# Tuning a minibinder against an archaeal winged helix-turn-helix transcriptional regulator

Target sequence: MKNELLILKALADETRLKIVELLIEGEKCVCEIFPYIKRTQSTISLQLEVLKKAGILDSKKQGRKVYYFISNNKIYSILELLGIKTDKKNKNNGNNKDYKNKTYKK

Starting binder, 64 residues: SSAYEEFEELAKRNPKAAERLIKFRRRARRIFAASSGEDESDGELEELVDALYRIMIYVLRRLS

Here is the predicted structure of the unmutated complex.
């Protein structure tokens, strides 16, 4: 109920929606997200925390880096309803190579 | 212009994507209506509608 509104409000931002789309293909650290978004790393980090608080993303520490990933399967359903392809998510959360061709850089 | 008006203009350029987004909007509103009850404020409904159109406009802009 209110969780769905929180999710939709968190996705109702161009930067945050782009971040979520980049994570379809697997987990990424801020350094891997930063090149695709015209915002500062501090802004991107703040948006990642908004997405975590909304229950869209989670994070894990791997070595010295923090990696973010989509943690709620509902998100993939929402993205598909929006017409955003999500089929890469079923292969690997931590291994991501040939699925970058549908990034939103174009 | 308002988010509603911008969506309508973008929808003309990509009607298949707009049709899919209208289905998304309809489903989201049904979920909200089924779960809101009398405790939900008019402000939360307005926030929902605004969020839905922002998402839909962003998606259409990228296809244009």
């Amino acid at each position: 109920m209110k969780n769905e509104l929180l999710i939709l409000k968190a996705l109702a931002d161009e930067t945050r929606l782009k971040i979520v789309e980049l994570l379809i293909e697997g987990e990424k650290c801020v350094c891997e997200i930063f090149p695709y978004i015209k915002r500062t790393q501090s802004t991107i980090s703040l948006q990642l925390e908004v997405l975590k608080k909304a229950g869209i993303l989670d994070s894990k520490k791997q070595g010295r880096k923090v990696y973010y990933f989509i943690s709620n399967n509902k998100i993939y359903s929402i993205l598909e309803l929006l017409g955003i392809k999500t089929d890469k998510k079923n292969k690997n959360n931590g291994n991501n190579k040939d699925y970058k061709n549908k990034t939103y850089k174009k | 212009s308002s988010a509603y008006e911008e969506f309508e203009e973008l929808a003309k350029r990509n009607p298949k994507a707009a049709e899919r987004l209208i289905k998304f909007r309809r489903r989201a509103r049904r979920i909200f209506a089924a779960s809101s009850g009398e405790d939900e404020s008019d402000g939360e409904l307005e926030e929902l509608v605004d969020a839905l159109y922002r998402i839909m406009i962003y998606v259409l802009r990228r296809l244009s």

The site combines the target's N-terminal region (Met1 to Glu21) with a stretch from Lys74 to Ile84. Target leucines 5, 8, 11, 81 and 82 provide a hydrophobic surface, accompanied by charged residues such as Glu4, Lys9 and Glu21. The binder meets it with its second and third helices.

All structures and binding outcomes here come from computation, and none has been measured. Each trial changes the template, meaning the best binder so far.

## Trial 1: Arg20→Tyr

Arg20, on the binder's second helix, rests against target Leu81 and Gly83. With tyrosine there, computed binding goes down. The variant has no reliable placement on the target, so I can only infer that a rigid ring substitutes poorly for arginine's long, flexible chain.

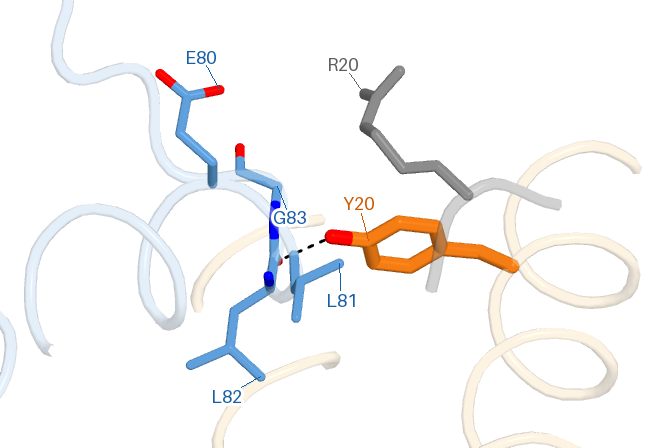
Arg20→Tyr near target Leu81 and Gly83, with the old side chain in gray, the new one in orange and target residues in blue. Only one of the repeated predictions is pictured each time, with dashes for its possible hydrogen bonds; some don't hold up in repeat predictions, and the text doesn't count them.

## Trial 2: Phe24→Lys

One turn along, binder Phe24 sits among target Leu8, Leu81 and Leu82. Predicted affinity is far lower with lysine, and the binding geometry becomes uncertain. The likely problem is trading a broad hydrophobic ring for a charge in a leucine cluster.

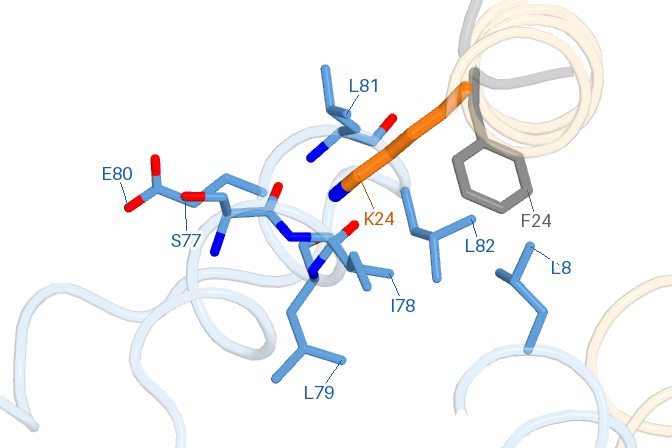
Phe24→Lys beside target Leu8, Leu81 and Leu82.

## Trial 3: Ile55→Phe

Ile55, on the binder's third helix, touches target Leu8, Leu11, Ala12 and Leu82. The phenylalanine variant scores far below the template and has no dependable bound structure. Both residues are hydrophobic, so shape is the probable issue: this enclosed spot may have no room for a ring.

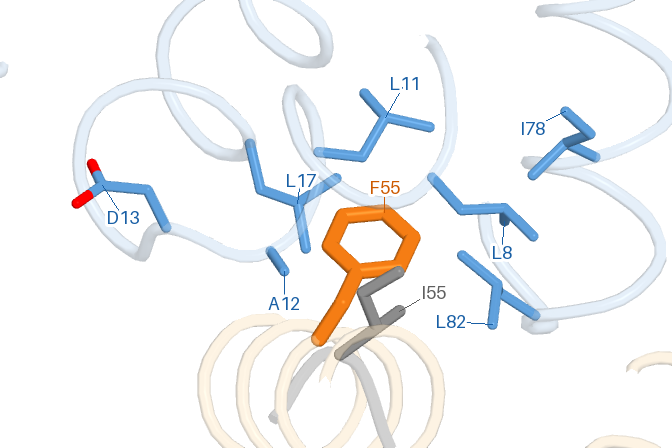
Ile55→Phe among target Leu8, Leu11, Ala12 and Leu82.

## Trial 4: Leu21→Phe/Leu48→Ala

Binder Leu21 (second helix) contacts target Leu82, while Leu48 (third helix) covers target Leu5. Computed binding goes down, with no trustworthy contacts to inspect. Phenylalanine could crowd one spot or alanine could leave a gap at the other, and this trial cannot separate the two.

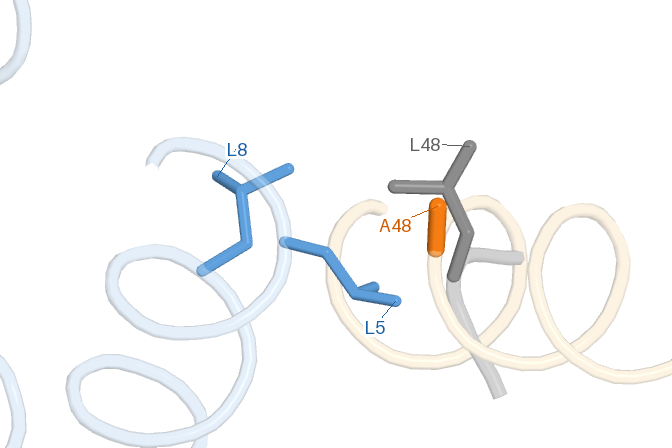
The Leu48→Ala change next to target Leu5 and Leu8.

## Trial 5: Ile31→Leu/Leu52→Phe

Ile31 on the binder's second helix leans on target Glu4, and Leu52 on the third meets target Leu8. Together, these changes give a much lower predicted affinity and leave the placement unresolved. Extra bulk near Leu8 is a plausible cause, though the altered branching at position 31 may contribute.

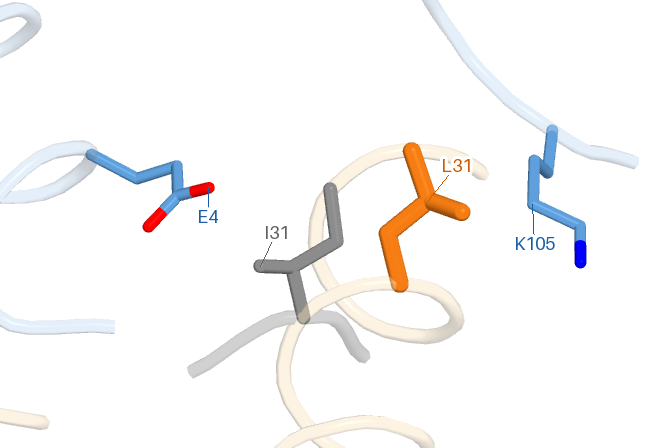
The Ile31→Leu change with target Glu4 and Lys105.

## Trial 6: Ile31→Val

This change removes one carbon from the binder side chain touching target Glu4. The variant scores above the template and replaces it. Val31 still touches Glu4, so the contacts do not explain the gain. Perhaps a smaller hydrophobic group sits more comfortably beside the acid.

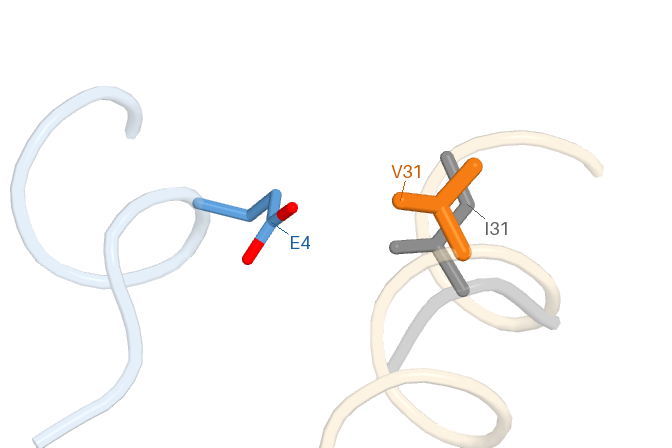
Ile31→Val beside target Glu4.

## Trial 7: Tyr58→Ile

In the current template, Tyr58 on the binder's third helix lies against target Asp13 and Glu14. Computed binding goes up with isoleucine, and the change is kept. Ile58 retains both neighbors and adds target Ala12, while binder Arg62 reaches target Leu17. A compact side chain probably lets the helix settle more closely over the target's Ala12–Asp13 loop.

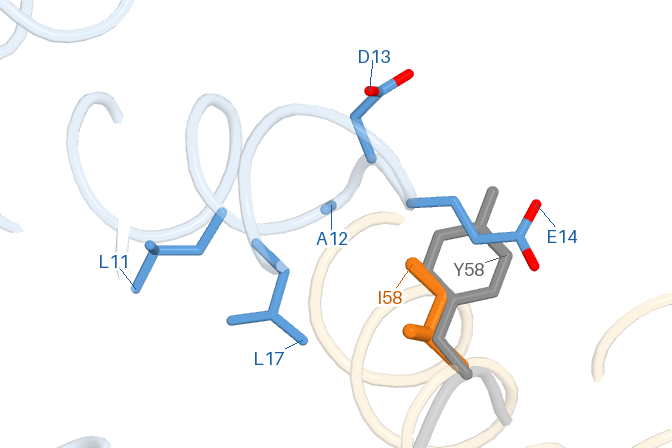
Tyr58→Ile near target Ala12, Asp13 and Glu14.

## Trial 8: Val59→Met

The next binder residue, Val59, contacts target Leu82. Methionine here scores below the template. It reaches target Ile84 instead, and although some contacts appear elsewhere, binder Arg20, Leu21 and Leu48 lose target Gly83, Leu82 and Leu5, respectively. The longer chain seems to overshoot Leu82 and disturb the surrounding fit.

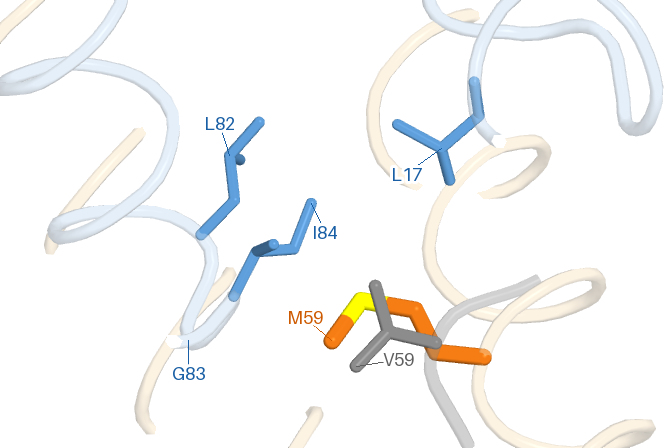
Val59→Met near target Leu82 and Ile84.

## Trial 9: Ser35→Glu/Ser36→Thr

These serines lie late in the binder's second helix, where Ser35 contacts target Met1 and Ser36 only grazes it. Predicted affinity is higher, so both changes enter the template.

Glu35 lies along target Lys2, Asn3 and Glu4, hydrogen bonding to the backbone of the last two. Thr36 meets Lys2, and binder Arg27 picks up target Leu81. The first turn of a helix has free backbone NH groups, so glutamate may be capping the target's helix. Neither change is tested alone, however.

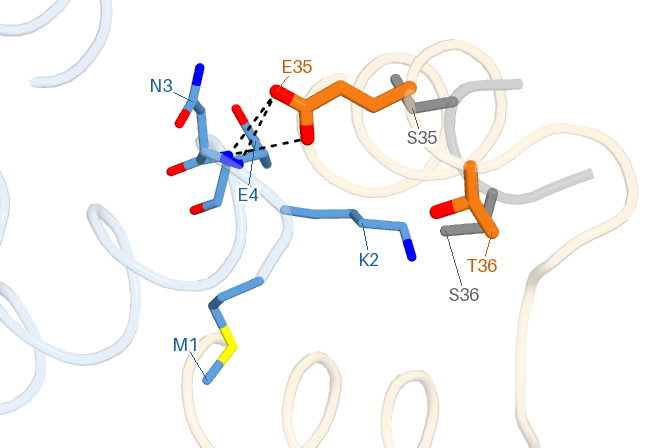
Ser35→Glu/Ser36→Thr beside target Met1, Lys2, Asn3 and Glu4.

## Trial 10: Arg27→Glu

This change reverses the charge of Arg27, the second-helix binder residue now touching target Leu81. Computed binding goes down sharply. Glu27 makes no consistent contact, and binder Arg20 and Leu21 lose their hold on target Leu81, Leu82 and Gly83. In this template, Arg27 may help keep that side of the interface seated.

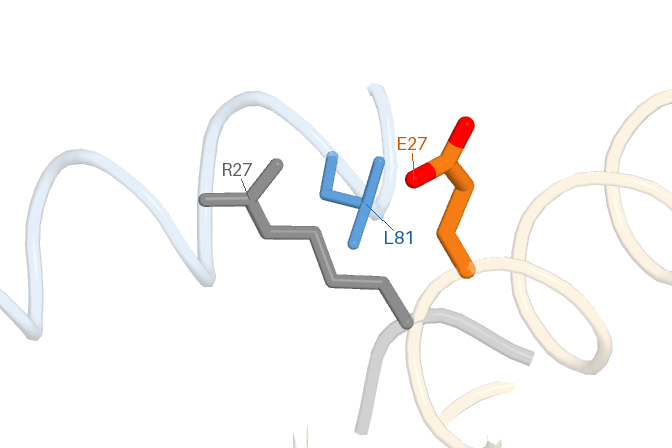
Arg27→Glu near target Leu81.

## Trial 11: Arg20→Lys/Phe24→Gln

Binder Arg20 contacts target Leu81 and Gly83, and Phe24 contacts target Leu8, Leu81 and Leu82. The double variant scores far below the template. The binder shifts, with Lys20 finding no stable partner and Gln24 only brushing target residues 81 to 83. Losing the hydrophobic ring could account for this, so the trial cannot show whether lysine alone would do at position 20.

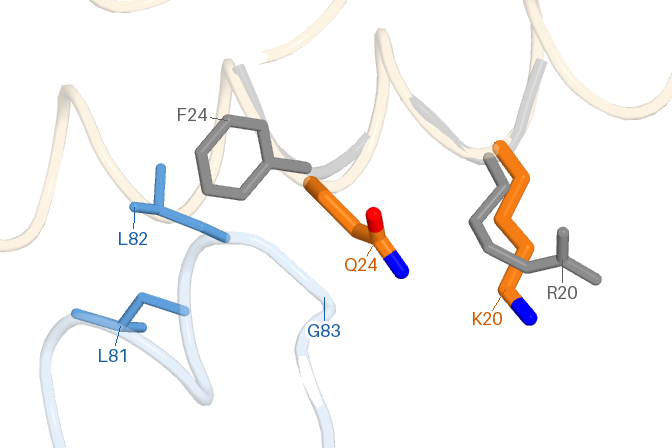
Arg20→Lys/Phe24→Gln near target Leu81, Leu82 and Gly83.

## Trial 12: Arg20→Gln

Glutamine puts a shorter, neutral side chain where binder Arg20 meets target Leu81 and Gly83. Predicted affinity is much lower. Gln20 has no lasting contact, and binder Phe24, Arg27 and Val31 lose target Leu8, Leu81 and Glu4, respectively. Arginine's reach and positive charge may suit the end of the target helix here, where backbone carbonyls tend to be exposed.

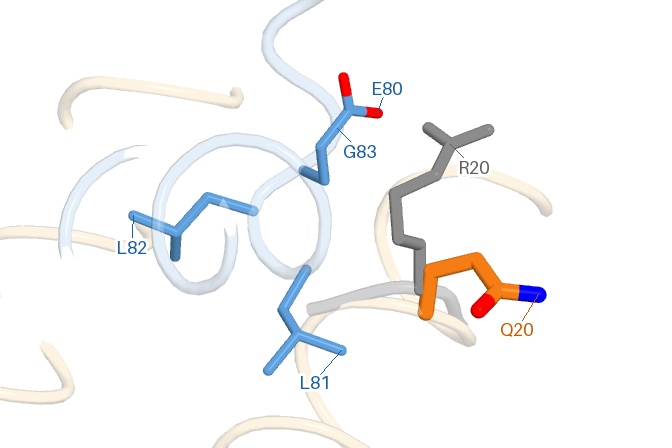
Arg20→Gln near target Glu80, Leu81 and Gly83.

## Trial 13: Arg20→Asp/Phe32→Gln

Both changes are on the binder's second helix, with Arg20 against target Leu81 and Gly83 and Phe32 against target Lys2 and Leu5. Computed binding goes down by a wide margin. Asp20 only skims Leu81, Gln32 turns to target Met1, and binder Glu35 loses its hydrogen bond to target Glu4 while gaining one to Met1. Either the short acid or the lost hydrophobic cover on Leu5 could be responsible.

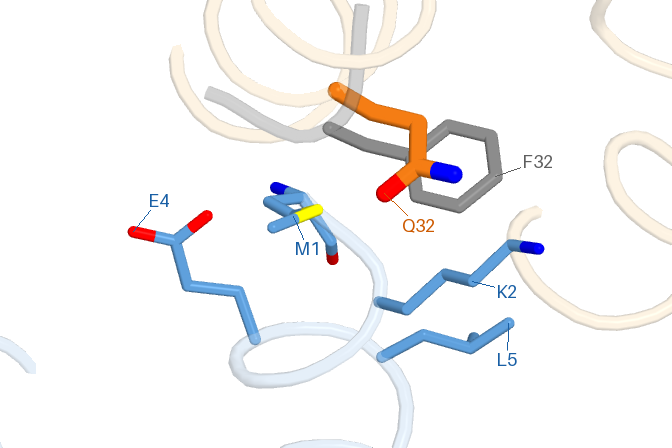
The Phe32→Gln change near target Met1, Lys2 and Leu5.

## Trial 14: Arg20→His

Histidine brings a small polar ring to the binder position facing target Leu81 and Gly83. It scores well below the template, a large loss. His20 holds no regular contact, the binder moves, and its Leu21 and Phe24 come off target Leu82 and Leu8. As with tyrosine and glutamine, the replacement apparently cannot supply arginine's combination of length and charge.

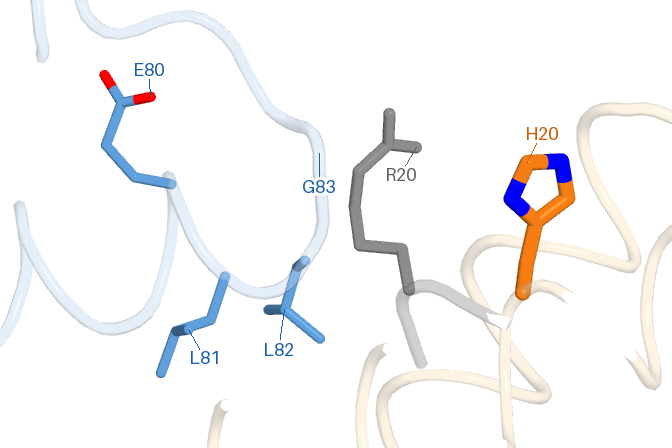
Arg20→His near target Leu81, Leu82 and Gly83.

## Trial 15: Ala28→Ser/Leu52→Ile

Ala28 on the binder's second helix is only just within reach of target Glu4 and Leu8, while Leu52 on the third contacts Leu8. Predicted affinity is higher, and this variant becomes the template.

Ser28 hydrogen bonds to target Glu4, and Ile52 keeps the Leu8 contact. Binder Leu48 also gains Glu4, while Phe24 gives up target Leu81. A small hydroxyl pairing with the acid is an attractive explanation, but the reshaped side chain at position 52 may matter too.

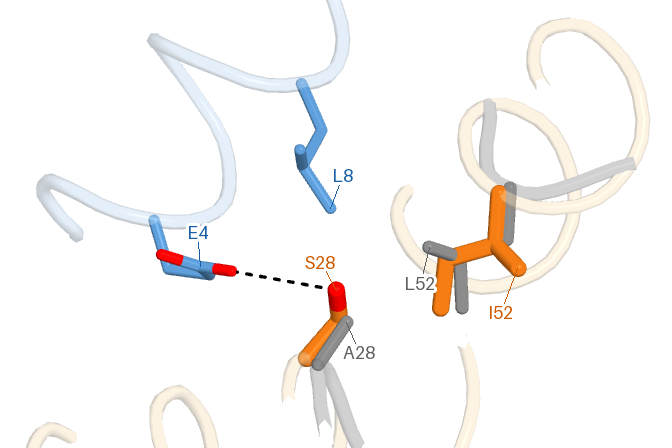
Ala28→Ser/Leu52→Ile beside target Glu4 and Leu8.

## Trial 16: Phe24→His

Binder Phe24 now sits against target Leu8, Ile78 and Leu82. With histidine, computed binding goes down steeply. His24 hydrogen bonds to the backbone of target Leu81, but it leaves Leu8 and Ile78, and the binder shifts so that Arg20 and Leu21 lose their contacts. Taken with lysine and glutamine, this suggests the spot needs a nonpolar side chain more than a hydrogen bond.

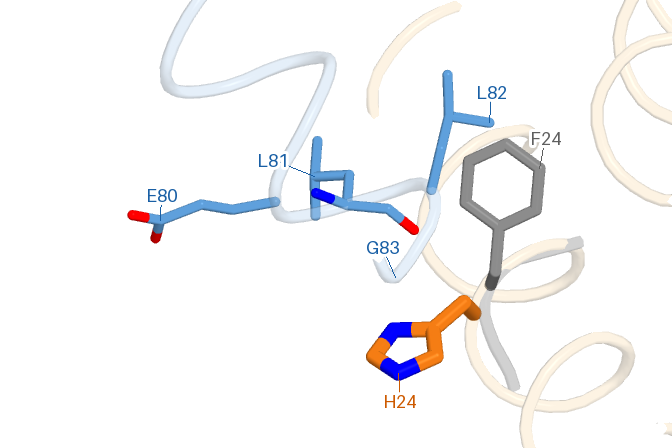
Phe24→His near target Leu81, Leu82 and Gly83.

## Trial 17: Arg27→Glu/Asp39→Gly

Binder Arg27 now forms a salt bridge with target Glu4 and touches Leu81, but also sits near the target's positive Lys74. Asp39, in a binder loop, has no persistent target contact. The variant scores about level with the template and is not adopted. Glu27 keeps Leu81, and Gly39 stays clear of the target. Losing the salt bridge may be offset by relieving repulsion from Lys74.

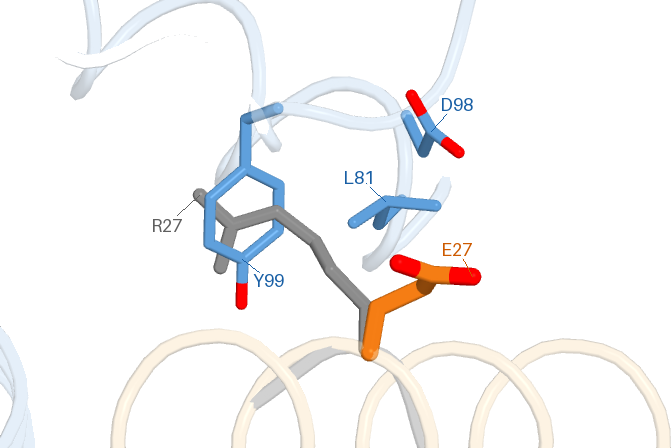
The Arg27→Glu change with target Leu81, Asp98 and Tyr99.

## Trial 18: Val31→Ala

Alanine further shortens the binder side chain that rests on target Glu4. Predicted affinity is essentially unchanged, and the template keeps valine. Ala31 still reaches Glu4, which suggests that valine's two extra methyl groups add little.

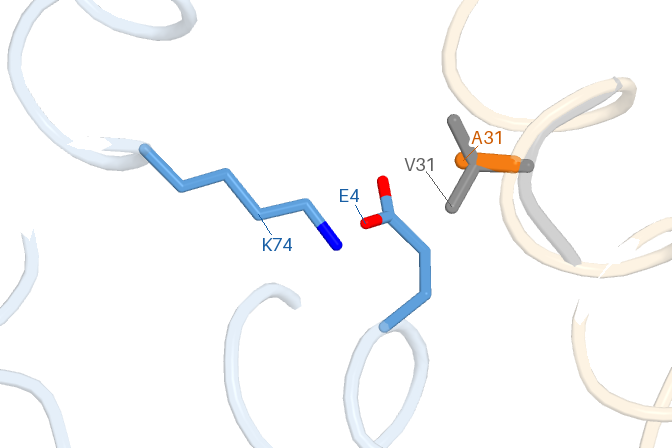
Val31→Ala near target Glu4 and Lys74.

## Trial 19: Arg27→Glu

Here the charge reversal is made alone, at the binder arginine that pairs with target Glu4, touches Leu81 and lies near Lys74. Computed binding holds roughly steady, so the template stands. Glu27 retains Leu81, and binder Phe24 regains it.

Asp39→Gly is therefore not needed for the tolerance seen in trial 17. The same charge reversal is very costly in trial 10, before Ala28→Ser/Leu52→Ile, so that pair may make the interface less dependent on Arg27.

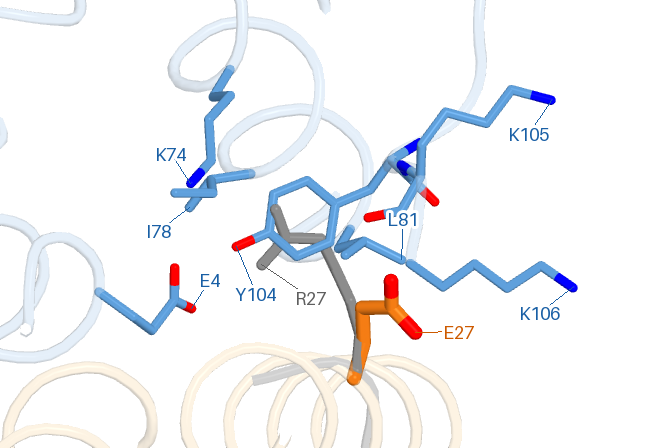
Arg27→Glu near target Glu4, Lys74 and Leu81.

## The resulting design

The best design overall comes from trial 15 and carries Ala28→Ser/Ile31→Val/Ser35→Glu/Ser36→Thr/Leu52→Ile/Tyr58→Ile. Its predicted affinity is far higher than the starting binder's, and its interface is modelled with confidence.

Final binder: SSAYEEFEELAKRNPKAAERLIKFRRRSRRVFAAETGEDESDGELEELVDAIYRIMIIVLRRLS

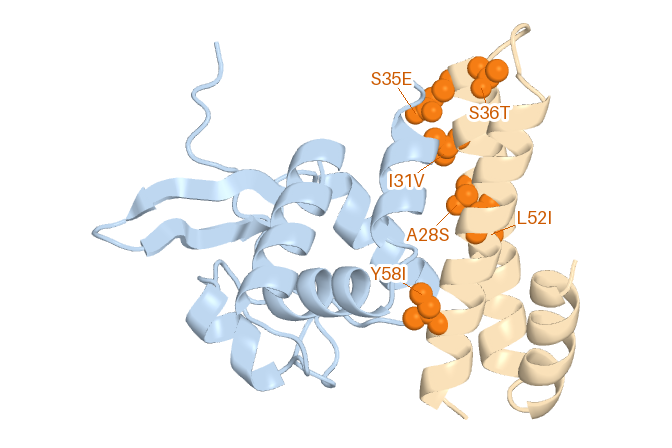
The final complex, with the target in pale blue, the binder in pale orange and side chains that differ from the start as orange spheres.

## What this target wants

The predictions favor a closely fitted hydrophobic center, with binder Phe24 and Ile55 covering target Leu8 and Leu82. Aliphatic residues at binder positions 21, 48, 52 and 59 surround them, and Phe32 lies over target Leu5. Avoid polar or charged residues at 24, a ring at 55 and a longer chain at 59. Isoleucine is preferred to tyrosine at 58.

At the edge by target Leu81 and Gly83, the predictions favor binder Arg20, since every variant lacking it scores lower. Near the target's N-terminus, they favor a small side chain at binder position 31, and designs in which Ser28 hydrogen bonds to target Glu4 and Glu35 to the target backbone, though each of those arrives with a second change.

The binder's salt bridges from Glu47 to target Lys9 and from Arg62 to target Glu21 remain but are untested. Position 27 accepts either charge only in the final design, so recheck a change whenever its surroundings change.